# Antibody variants against a Hoeflea toxin-antitoxin repressor

The surface covered by this antibody Fv consisted of a helix rich in lysine and arginine, together with the loop and strand leading into it. It belongs to the cytotoxic translational repressor of a toxin-antitoxin stability system from Hoeflea. All structures and effects described here were computed, not measured.

Target sequence: MTWAVSFTKSARKQFSKLNPTDRSRVLKFLHERVVPHPDPRLLAKRLQGKTEELWRFRVGDLRIIVQISEGLMTIVVIEIGHRREIYR

Starting design: VH: EVQLVQSGAEVKKPGASVKVSCKASGYTITVDATHWVRQAPGQGLEWIGGIDLALGQAFYRRKFQGRVTMTADTSTSTVYMELSSLRSEDTAVYYCAREYYYDDKYTDYWGQGTLVTVSS VL: DVQVTQSPSSLSASVGDRVTITCRSSQSLLDSYGKSYLSWYLHKPGKAPQLLIYEASTRASGVPDRFSGSGSGTDFTLTISSLQPEDFATYYCQQDRGTMLTFGQGTKVEIK

Computed backbone of the complex, before any changes:
Amino acid sequence: MTWAVSFTKSARKQFSKLNPTDRSRVLKFLHERVVPHPDPRLLAKRLQGKTEELWRFRVGDLRIIVQISEGLMTIVVIEIGHRREIYR
Amino acid sequence: EVQLVQSGAEVKKPGASVKVSCKASGYTITVDATHWVRQAPGQGLEWIGGIDLALGQAFYRRKFQGRVTMTADTSTSTVYMELSSLRSEDTAVYYCAREYYYDDKYTDYWGQGTLVTVSS
Amino acid sequence: DVQVTQSPSSLSASVGDRVTITCRSSQSLLDSYGKSYLSWYLHKPGKAPQLLIYEASTRASGVPDRFSGSGSGTDFTLTISSLQPEDFATYYCQQDRGTMLTFGQGTKVEIK
């Protein structure tokens, strides 16, 4: 099984703000865990109260918010950030 | 400095395919995408699709789904767009554009454009 | 799909005029960090499009101060404070919040 993964423009911006170690962690997780997974929702938590199917992955201190389209076998990364970005 | 050079103008008959190349110099490895945008005579800009060089994944506007394929050859820093089952309304100038996120900034780079003419 | 609609479709103006072009998005372009992903482009025949404004209000490098962008969420404005001879062109807004990019239909700015 191979999932197509892409970033929204906003997520690419957020990704570019991460330090190199965190960028590497995100890419490694997506490439090694998510892309080959038969059902990547098993790696994620569904977000409540959304009209569309949104899911959260965790990679250390990072959250990765995605839209998963099973019929298209696509995952769109919508948001990447630290859980505690309040005190920057 | 990033520069995008596209392949030359093409004349095609309806039903044929065209493959346009977009070669980058000054290559930078990122999660940036390369997009394809066209403009038909008398029309506005129309986004066709894009390809993410880091993930090797392509995404297409629904209108073009099934007729367009975007690929990349990282060894030559070249992105390709192939459009099949050409019609006269596909006559347009086709641009590649590469978005680039650097630090907290955004810029983009555009190719010079490739005229594709579809006529019988 | 997210649609963006420009107004007006065309306008005539003289050098020195203040020009305002609006863009409305069918969905909010605002992210969770307060950025709105709306860009403005200038396009002349025979040339590649030129980025003027990104993230609603940030001027791209080398773009003169007379160009400014404003707005957030769904409603956006490009303002040219004093039109110059080189500014006669077609202007496009573009949403880039999602993976599907969408251009407005364009606003042609012509010399009066």
């Amino acid at each position: 099984m191979t999932w197509a993964v892409s970033f929204t423009k906003s997520a690419r911006k957020q990704f570019s703000k991460l330090n190199p170690t965190d960028r590497s962690r995100v890419l490694k997780f997506l490439h090694e865990r998510v892309v080959p997974h038969p059902d990547p929702r098993l790696l994620a938590k569904r977000l409540q109260g959304k009209t569309e199917e949104l899911w959260r992955f965790r990679v250390g201190d990072l959250r990765i918010i995605v839209q998963i389209s099973e019929g298209l076998m696509t995952i769109v990364v919508i948001e990447i950030g630290h859980r505690r970005e309040i005190y920057r | 400095e990033v520069q995008l050079v596209q392949s030359g103008a093409e004349v095609k008959k309806p039903g044929a395919s065209v493959k346009v190349s977009c070669k980058a110099s000054g290559y930078t490895i990122t999660v940036d995408a390369t997009h394809w945008v066209r403009q038909a005579p008398g029309q506005g800009l129309e986004w066709i699709g894009g390809i993410d060089l880091a993930l090797g994944q392509a995404f297409y506007r629904r209108k073009f789904q099934g007729r367009v394929t975007m690929t990349a050859d990282t060894s030559t820093s070249t992105v390709y767009m192939e459009l099949s089952s050409l019609r006269s309304e596909d006559t347009a100038v086709y641009y590649c554009a590469r978005e680039y996120y650097y630090d907290d900034k955004y810029t983009d780079y555009w190719g010079q454009g490739t005229l594709v003419t579809v006529s019988s | 799909d997210v649609q963006v609609t420009q107004s007006p479709s065309s306008l005539s103006a003289s050098v020195g005029d203040r020009v305002t072009i609006t863009c409305r998005s069918s969905q909010s372009l605002l992210d969770s960090y307060g950025k709105s992903y709306l860009s403005w482009y200038l396009h002349k025949p025979g040339k590649a499009p030129q980025l003027l404004i990104y993230e609603a209000s940030t001027r791209a490098s080398g773009v003169p101060d007379r160009f400014s962008g404003s707005g957030s969420g769904t409603d956006f404005t490009l303002t040219i404070s004093s039109l110059q001879p080189e500014d006669f062109a077609t202007y496009y807004c573009q949403q880039d919040r999602g993976t599907m990019l969408t251009f407005g239909q364009g606003t042609k700015v012509e010399i009066k």

Binder residues are marked HC (heavy chain) or LC (light chain), and unmarked residues belong to the target. Numbering runs sequentially along each chain and follows no antibody scheme.

In the starting model, HC E99 and LC D96 formed salt bridges with K9, HC D52 and HC E99 with R12, LC E55 with K13, and HC D104 with K17. HC Y101 lay along the helix, while HC L55 rested against V5 and F7. Each variant was compared with the parent, meaning the best design up to that point.

## 1. HC position 31

Substituting V to W at HC position 31 left predicted binding unchanged. This CDR-H1 residue kept its backbone hydrogen bond to R12 and its packing against F15, and the larger ring also reached S16. There was apparently room for bulk but no reward for it, so valine stayed.

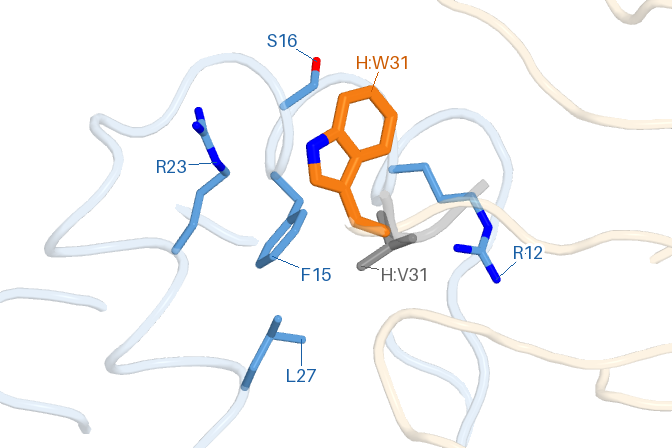
V to W at HC position 31, with the old side chain gray, the new one orange, and target R12, F15, S16, R23 and L27 blue. The close-ups each come from a single predicted structure, whose polar contacts are dashed; the text counts only contacts that most of the models share.

## 2. LC positions 55 and 96

E to R at LC position 55, combined with D to G at LC position 96, was computed to be unfavorable. The parent's acids paired with K13 and K9, respectively, whereas the variant could not be placed reliably. Arginine may have repelled K13, and glycine offered K9 no side chain, but the effects were not separated.

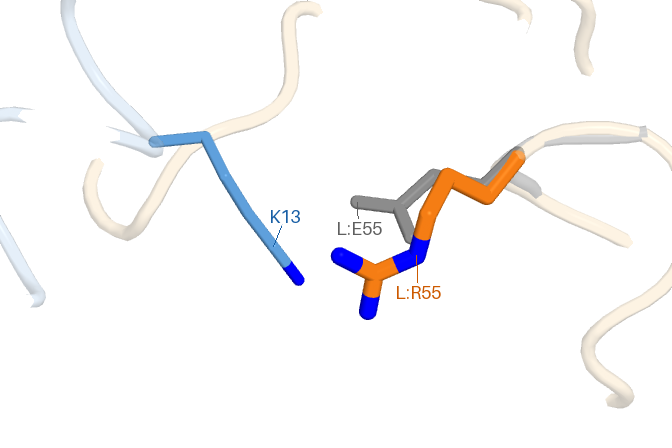
E to R at LC position 55 near target K13, with the variant overlaid on the parent's pose.

## 3. HC position 57

Predicted affinity fell with Q to E at HC position 57. The CDR-H2 glutamine had only grazed W3, A4 and V5, yet with glutamate the binding orientation became uncertain. The side chains are similar in size, so the likely cause was the added charge or the loss of the amide's hydrogen-bond donor.

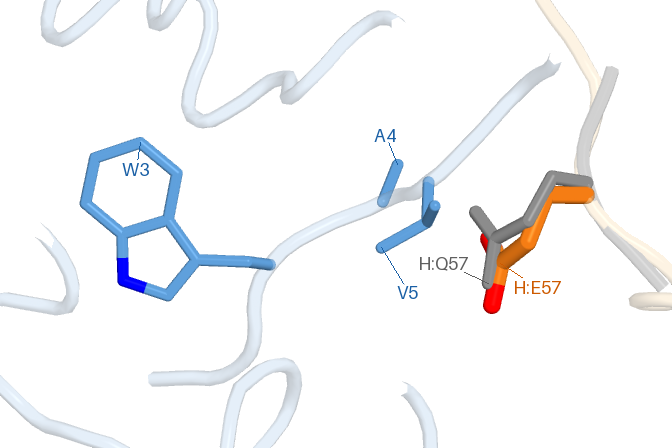
Q to E at HC position 57 beside target W3, A4 and V5.

## 4. HC position 104 and LC position 55

Together, D to Y at HC position 104 and E to L at LC position 55 reduced predicted binding. In the parent, the aspartate paired with K17 and made a backbone hydrogen bond to K13, while the glutamate paired with K13. The variant gave no dependable complex, plausibly because neither replacement could balance a lysine's charge.

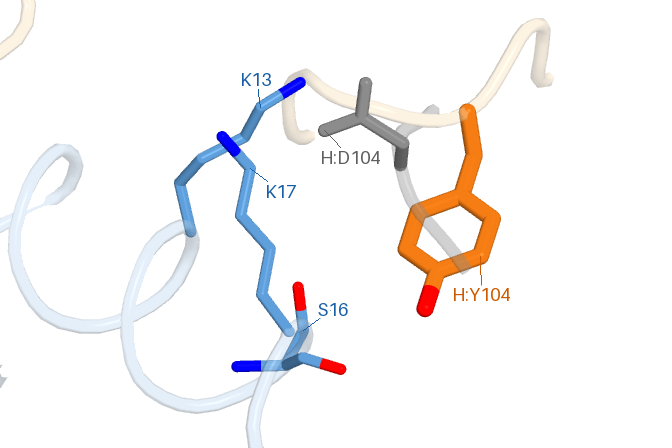
D to Y at HC position 104, overlaid on the parent's pose, with target K13, S16 and K17.

## 5. LC position 33

With Y to D at LC position 33, predicted binding improved, and the variant became the parent. The CDR-L1 tyrosine had skimmed Q14 and E79, whereas aspartate sat against S10 and formed a salt bridge with K13. A small acid probably suited this basic helix better.

The binder also shifted, letting LC D31 and LC S32 hydrogen-bond to S10. In exchange, HC L55 left V5, and HC E99 and HC Y101 lost contact with R12.

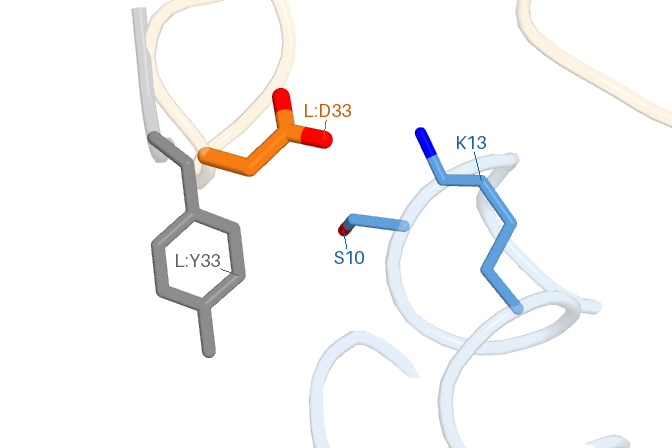
Y to D at LC position 33 near target S10 and K13, with the previous binder overlaid on the new pose.

## 6. LC position 99

T to I at LC position 99 was predicted to be helpful and was carried forward. Threonine in this CDR-L3 position had made marginal contact with F7, while isoleucine packed against S6. The larger, nonpolar side chain seemed to fit the target strand more closely.

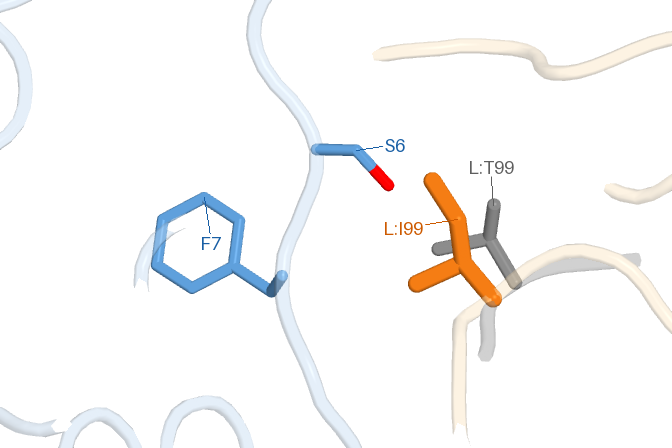
T to I at LC position 99 beside target S6 and F7.

## 7. HC position 54 and LC position 96

Predicted binding was weaker with A to E at HC position 54 plus D to F at LC position 96. Where alanine had hardly engaged the target, glutamate packed against R12 and F15, formed salt bridges with R12 and R23, and hydrogen-bonded to S16. Phenylalanine traded the K9 salt bridge for packing against T8 and K9, and LC S32 lost contact with E79. These contacts did not readily explain the decline.

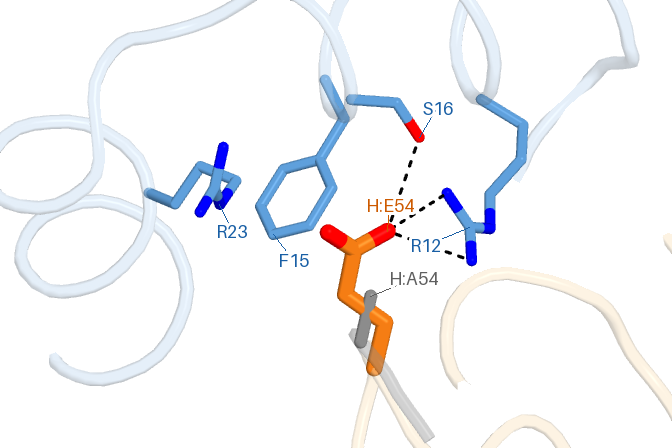
A to E at HC position 54 among target R12, F15, S16 and R23.

## 8. LC positions 97 and 99

R to W at LC position 97 and I to F at LC position 99 were jointly computed to be highly unfavorable. The parent's arginine shared a main-chain hydrogen bond with K9, and its isoleucine lay against S6. No trustworthy arrangement emerged for the variant, whose aromatic rings may have crowded a loop that ran close to the target backbone.

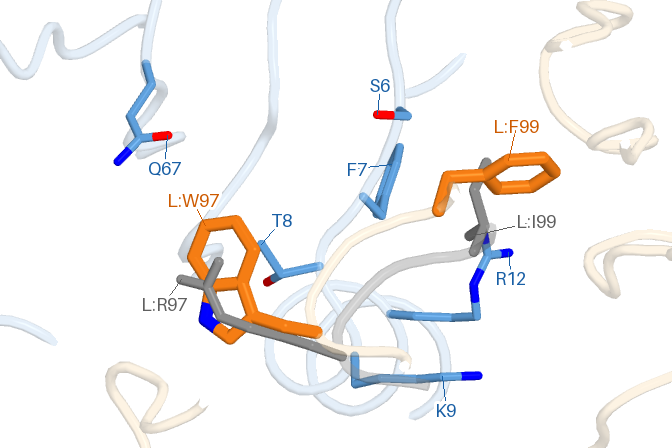
R to W at LC position 97 and I to F at LC position 99, with target S6, F7, T8, K9, R12 and Q67.

## 9. HC position 104 and LC position 33

After D to Q at HC position 104 and D to N at LC position 33, predicted affinity fell sharply. HC D104 had paired with K17 and LC D33 had rested on S10, but the variant's placement was uncertain. Both replacements were still polar, which suggested that negative charge mattered at one or both sites.

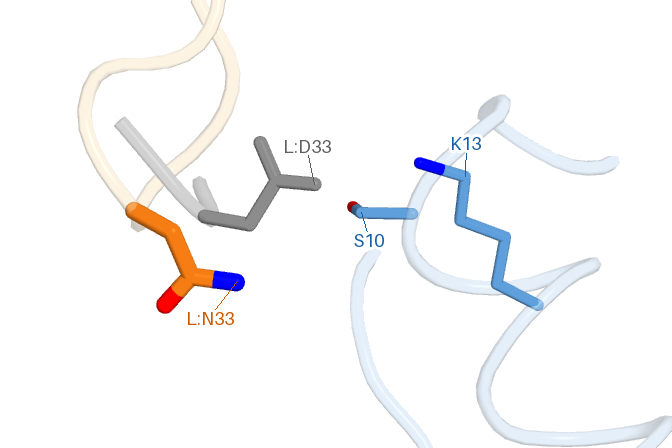
D to N at LC position 33, overlaid on the parent's pose, with target S10 and K13.

## 10. HC position 52 and LC position 98

D to I at HC position 52 with G to N at LC position 98 was predicted to be harmless, and the parent was retained. Isoleucine gave up the R12 salt bridge and only brushed V5. Asparagine found no lasting partner where glycine had skirted F7, T8 and K9.

As the binder moved, HC I29 engaged R23 and HC V31 met F7. This may have offset the losses, which included the HC V31 hydrogen bond to R12 and HC L55 packing against R12 and F15.

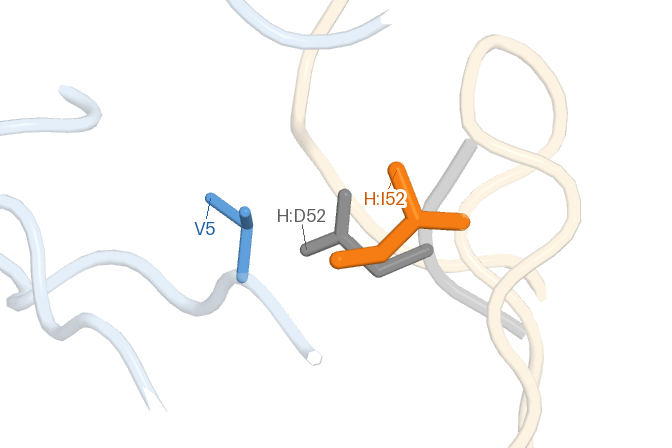
D to I at HC position 52 near target V5, with the parent overlaid on the new pose.

## 11. HC positions 52 and 101

Pairing D to I at HC position 52 with Y to E at HC position 101 reduced predicted binding. The R12 salt bridge disappeared again, and glutamate kept the tyrosine's contact with K13 but not K9. In the shifted complex, HC V31 exchanged its hydrogen bond for packing, and HC L55 left F7 and R12. Since variant 10 tolerated the isoleucine, the missing CDR-H3 ring was the likelier cause.

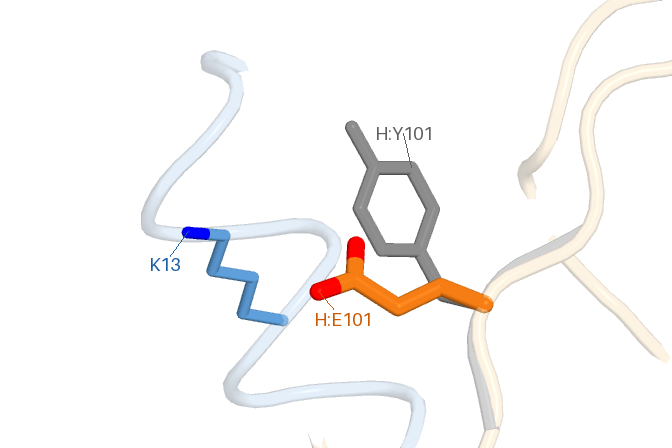
Y to E at HC position 101 near target K13, with the parent overlaid on the new pose.

## 12. HC position 55 and LC position 97

L to Y at HC position 55, together with R to Y at LC position 97, made predicted binding much weaker. Leucine had nestled among F7, R12 and F15, and the arginine's backbone had bonded to that of K9. Either tyrosine might have been too bulky, but there was no reliable model of the complex to show this.

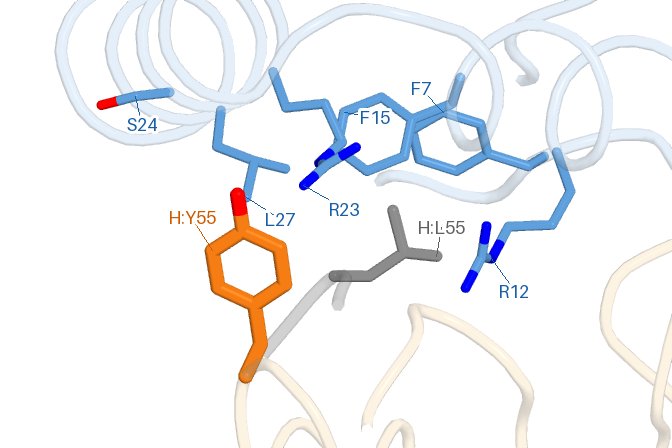
L to Y at HC position 55, overlaid on the parent's pose, with target residues including F7, R12 and F15.

## 13. HC position 57 and LC position 98

With Q to K at HC position 57 and G to I at LC position 98, predicted affinity rose, and both were carried forward. Lysine preserved the hydrogen bond to the V5 backbone, while isoleucine reached V76, which glycine had not. LC I99 gained a main-chain hydrogen bond with F7, and HC V31 lost its bond to R12. The added nonpolar packing was a plausible cause, although neither substitution was tested alone.

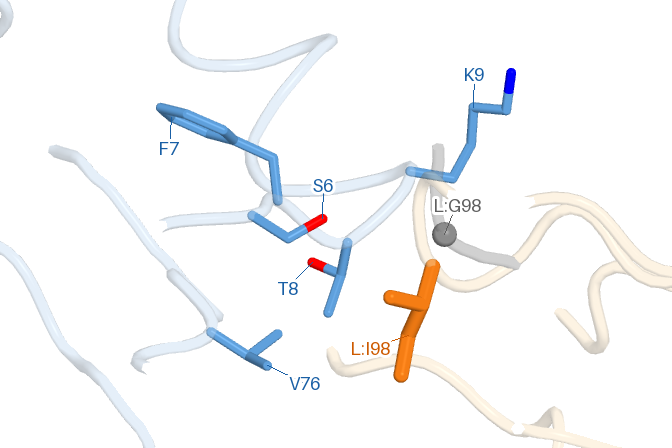
G to I at LC position 98 with target S6, F7, T8, K9 and V76.

## 14. LC position 32

S to N at LC position 32 was computed to be neutral and was not kept. Serine had hydrogen-bonded to S10 and leaned on E79, whereas asparagine bonded to the I78 backbone. The exchange of polar contacts appeared roughly even.

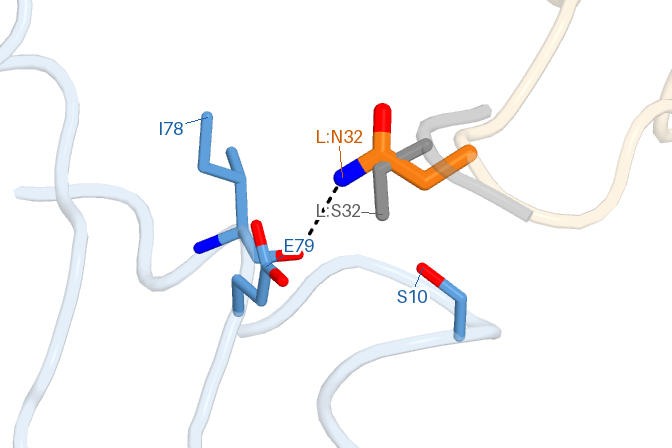
S to N at LC position 32 near target S10, I78 and E79.

## 15. HC positions 57 and 99

The combination of K to V at HC position 57 and E to Q at HC position 99 was predicted to be harmful. Neither new residue held a stable contact. Valine's side chain could not donate a hydrogen bond to the V5 backbone, and glutamine lacked the charge for the K9 salt bridge. Either loss could have been responsible.

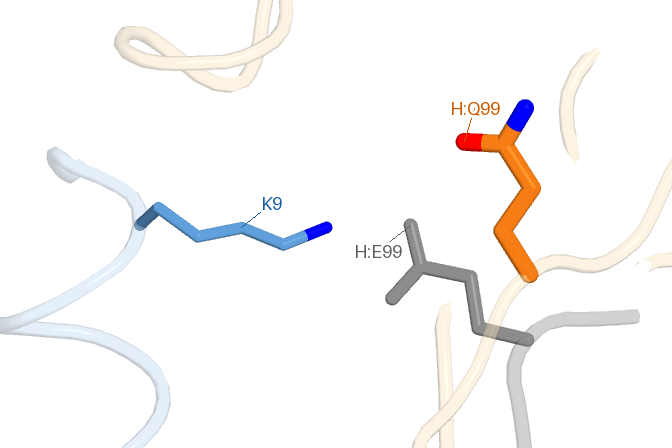
E to Q at HC position 99 beside target K9.

## 16. LC position 96

On substituting D to Y at LC position 96, predicted binding was unchanged, so the parent stood. Tyrosine still packed against K9 without the salt bridge, and HC V31 regained its backbone hydrogen bond to R12. This acid seemed replaceable, perhaps because HC E99 remained available to K9.

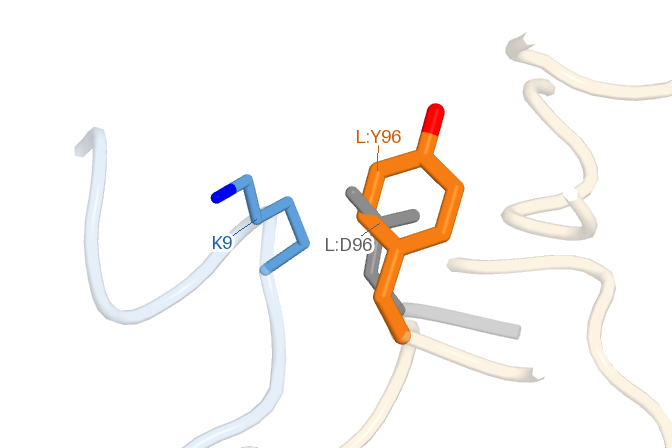
D to Y at LC position 96 beside target K9.

## 17. HC position 55

L to D at HC position 55 greatly reduced predicted binding. Leucine had packed against F7, R12 and F15, and without it the binder had no well-defined placement. Putting a charge against the phenylalanine rings was probably costly, even with an arginine nearby.

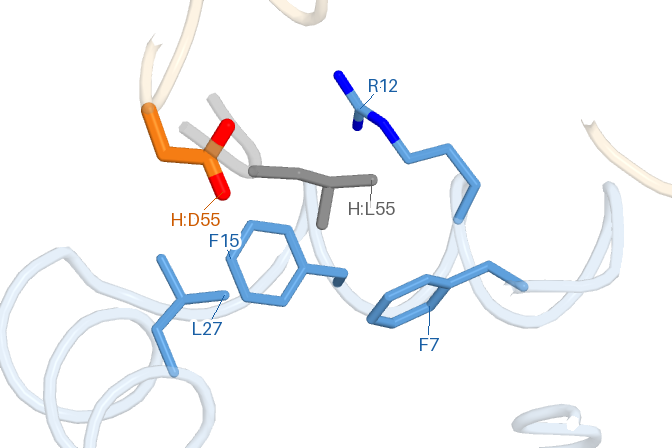
L to D at HC position 55, overlaid on the parent's pose, with target F7, R12, F15 and L27.

## 18. HC position 57 and LC position 99

K to Q at HC position 57 and I to P at LC position 99 gave stronger predicted binding, and both were kept. The restored glutamine maintained the bond to the V5 backbone. Proline, which has no backbone NH, replaced the main-chain bond to F7 with packing against S6 and F7.

Elsewhere, HC D104 regained its K17 salt bridge, LC R97 settled against T8, and LC D31 moved a hydrogen bond from S10 to T8. Proline may have held CDR-L3 in a useful shape, though its contribution was not isolated.

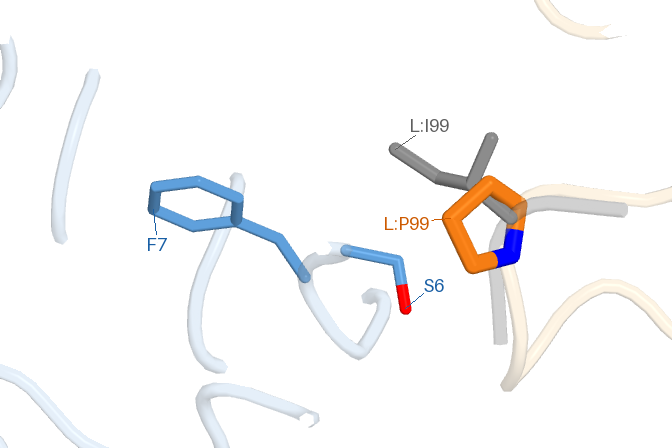
I to P at LC position 99 beside target S6 and F7.

## The resulting design

Variant 18 was the best overall, with far stronger predicted binding than the start and a confidently modelled interface. Its net substitutions were Y to D at LC position 33, G to I at LC position 98 and T to P at LC position 99.

Final design: VH: EVQLVQSGAEVKKPGASVKVSCKASGYTITVDATHWVRQAPGQGLEWIGGIDLALGQAFYRRKFQGRVTMTADTSTSTVYMELSSLRSEDTAVYYCAREYYYDDKYTDYWGQGTLVTVSS VL: DVQVTQSPSSLSASVGDRVTITCRSSQSLLDSDGKSYLSWYLHKPGKAPQLLIYEASTRASGVPDRFSGSGSGTDFTLTISSLQPEDFATYYCQQDRIPMLTFGQGTKVEIK

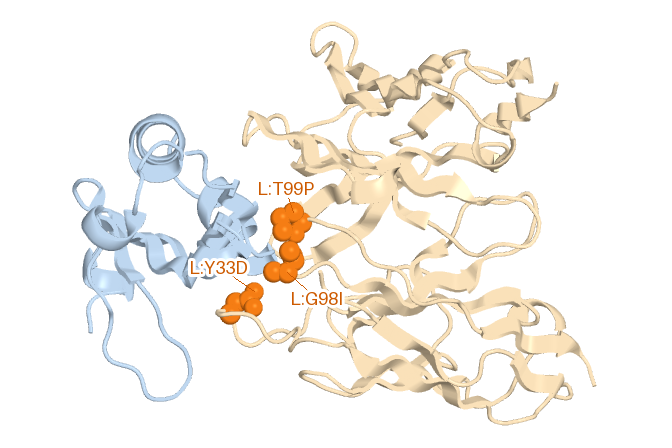
The final complex, with the target pale blue, the binder pale orange and side chains that differ from the start as orange spheres.

## What the predictions favored

Along the basic helix, the predictions favored acidic partners: HC E99 for K9, LC D33 and LC E55 for K13, and HC D104 for K17, with the ring of HC Y101 against K9 and K13. Much of this evidence came from paired substitutions. Not every salt bridge was needed, since HC D52 and LC D96 were each replaced in one variant without predicted loss.

Toward the strands, the preferred residues were leucine at HC position 55 for the F7 and F15 patch, and a hydrogen-bond donor at HC position 57 for the V5 backbone. Moderately sized nonpolar residues did well at LC positions 98 and 99.

The predictions argued against acids at HC positions 55 and 57. They also disfavored removing lysine-facing acids in pairs, and combinations that put aromatic rings at HC position 55 or LC positions 97 and 99.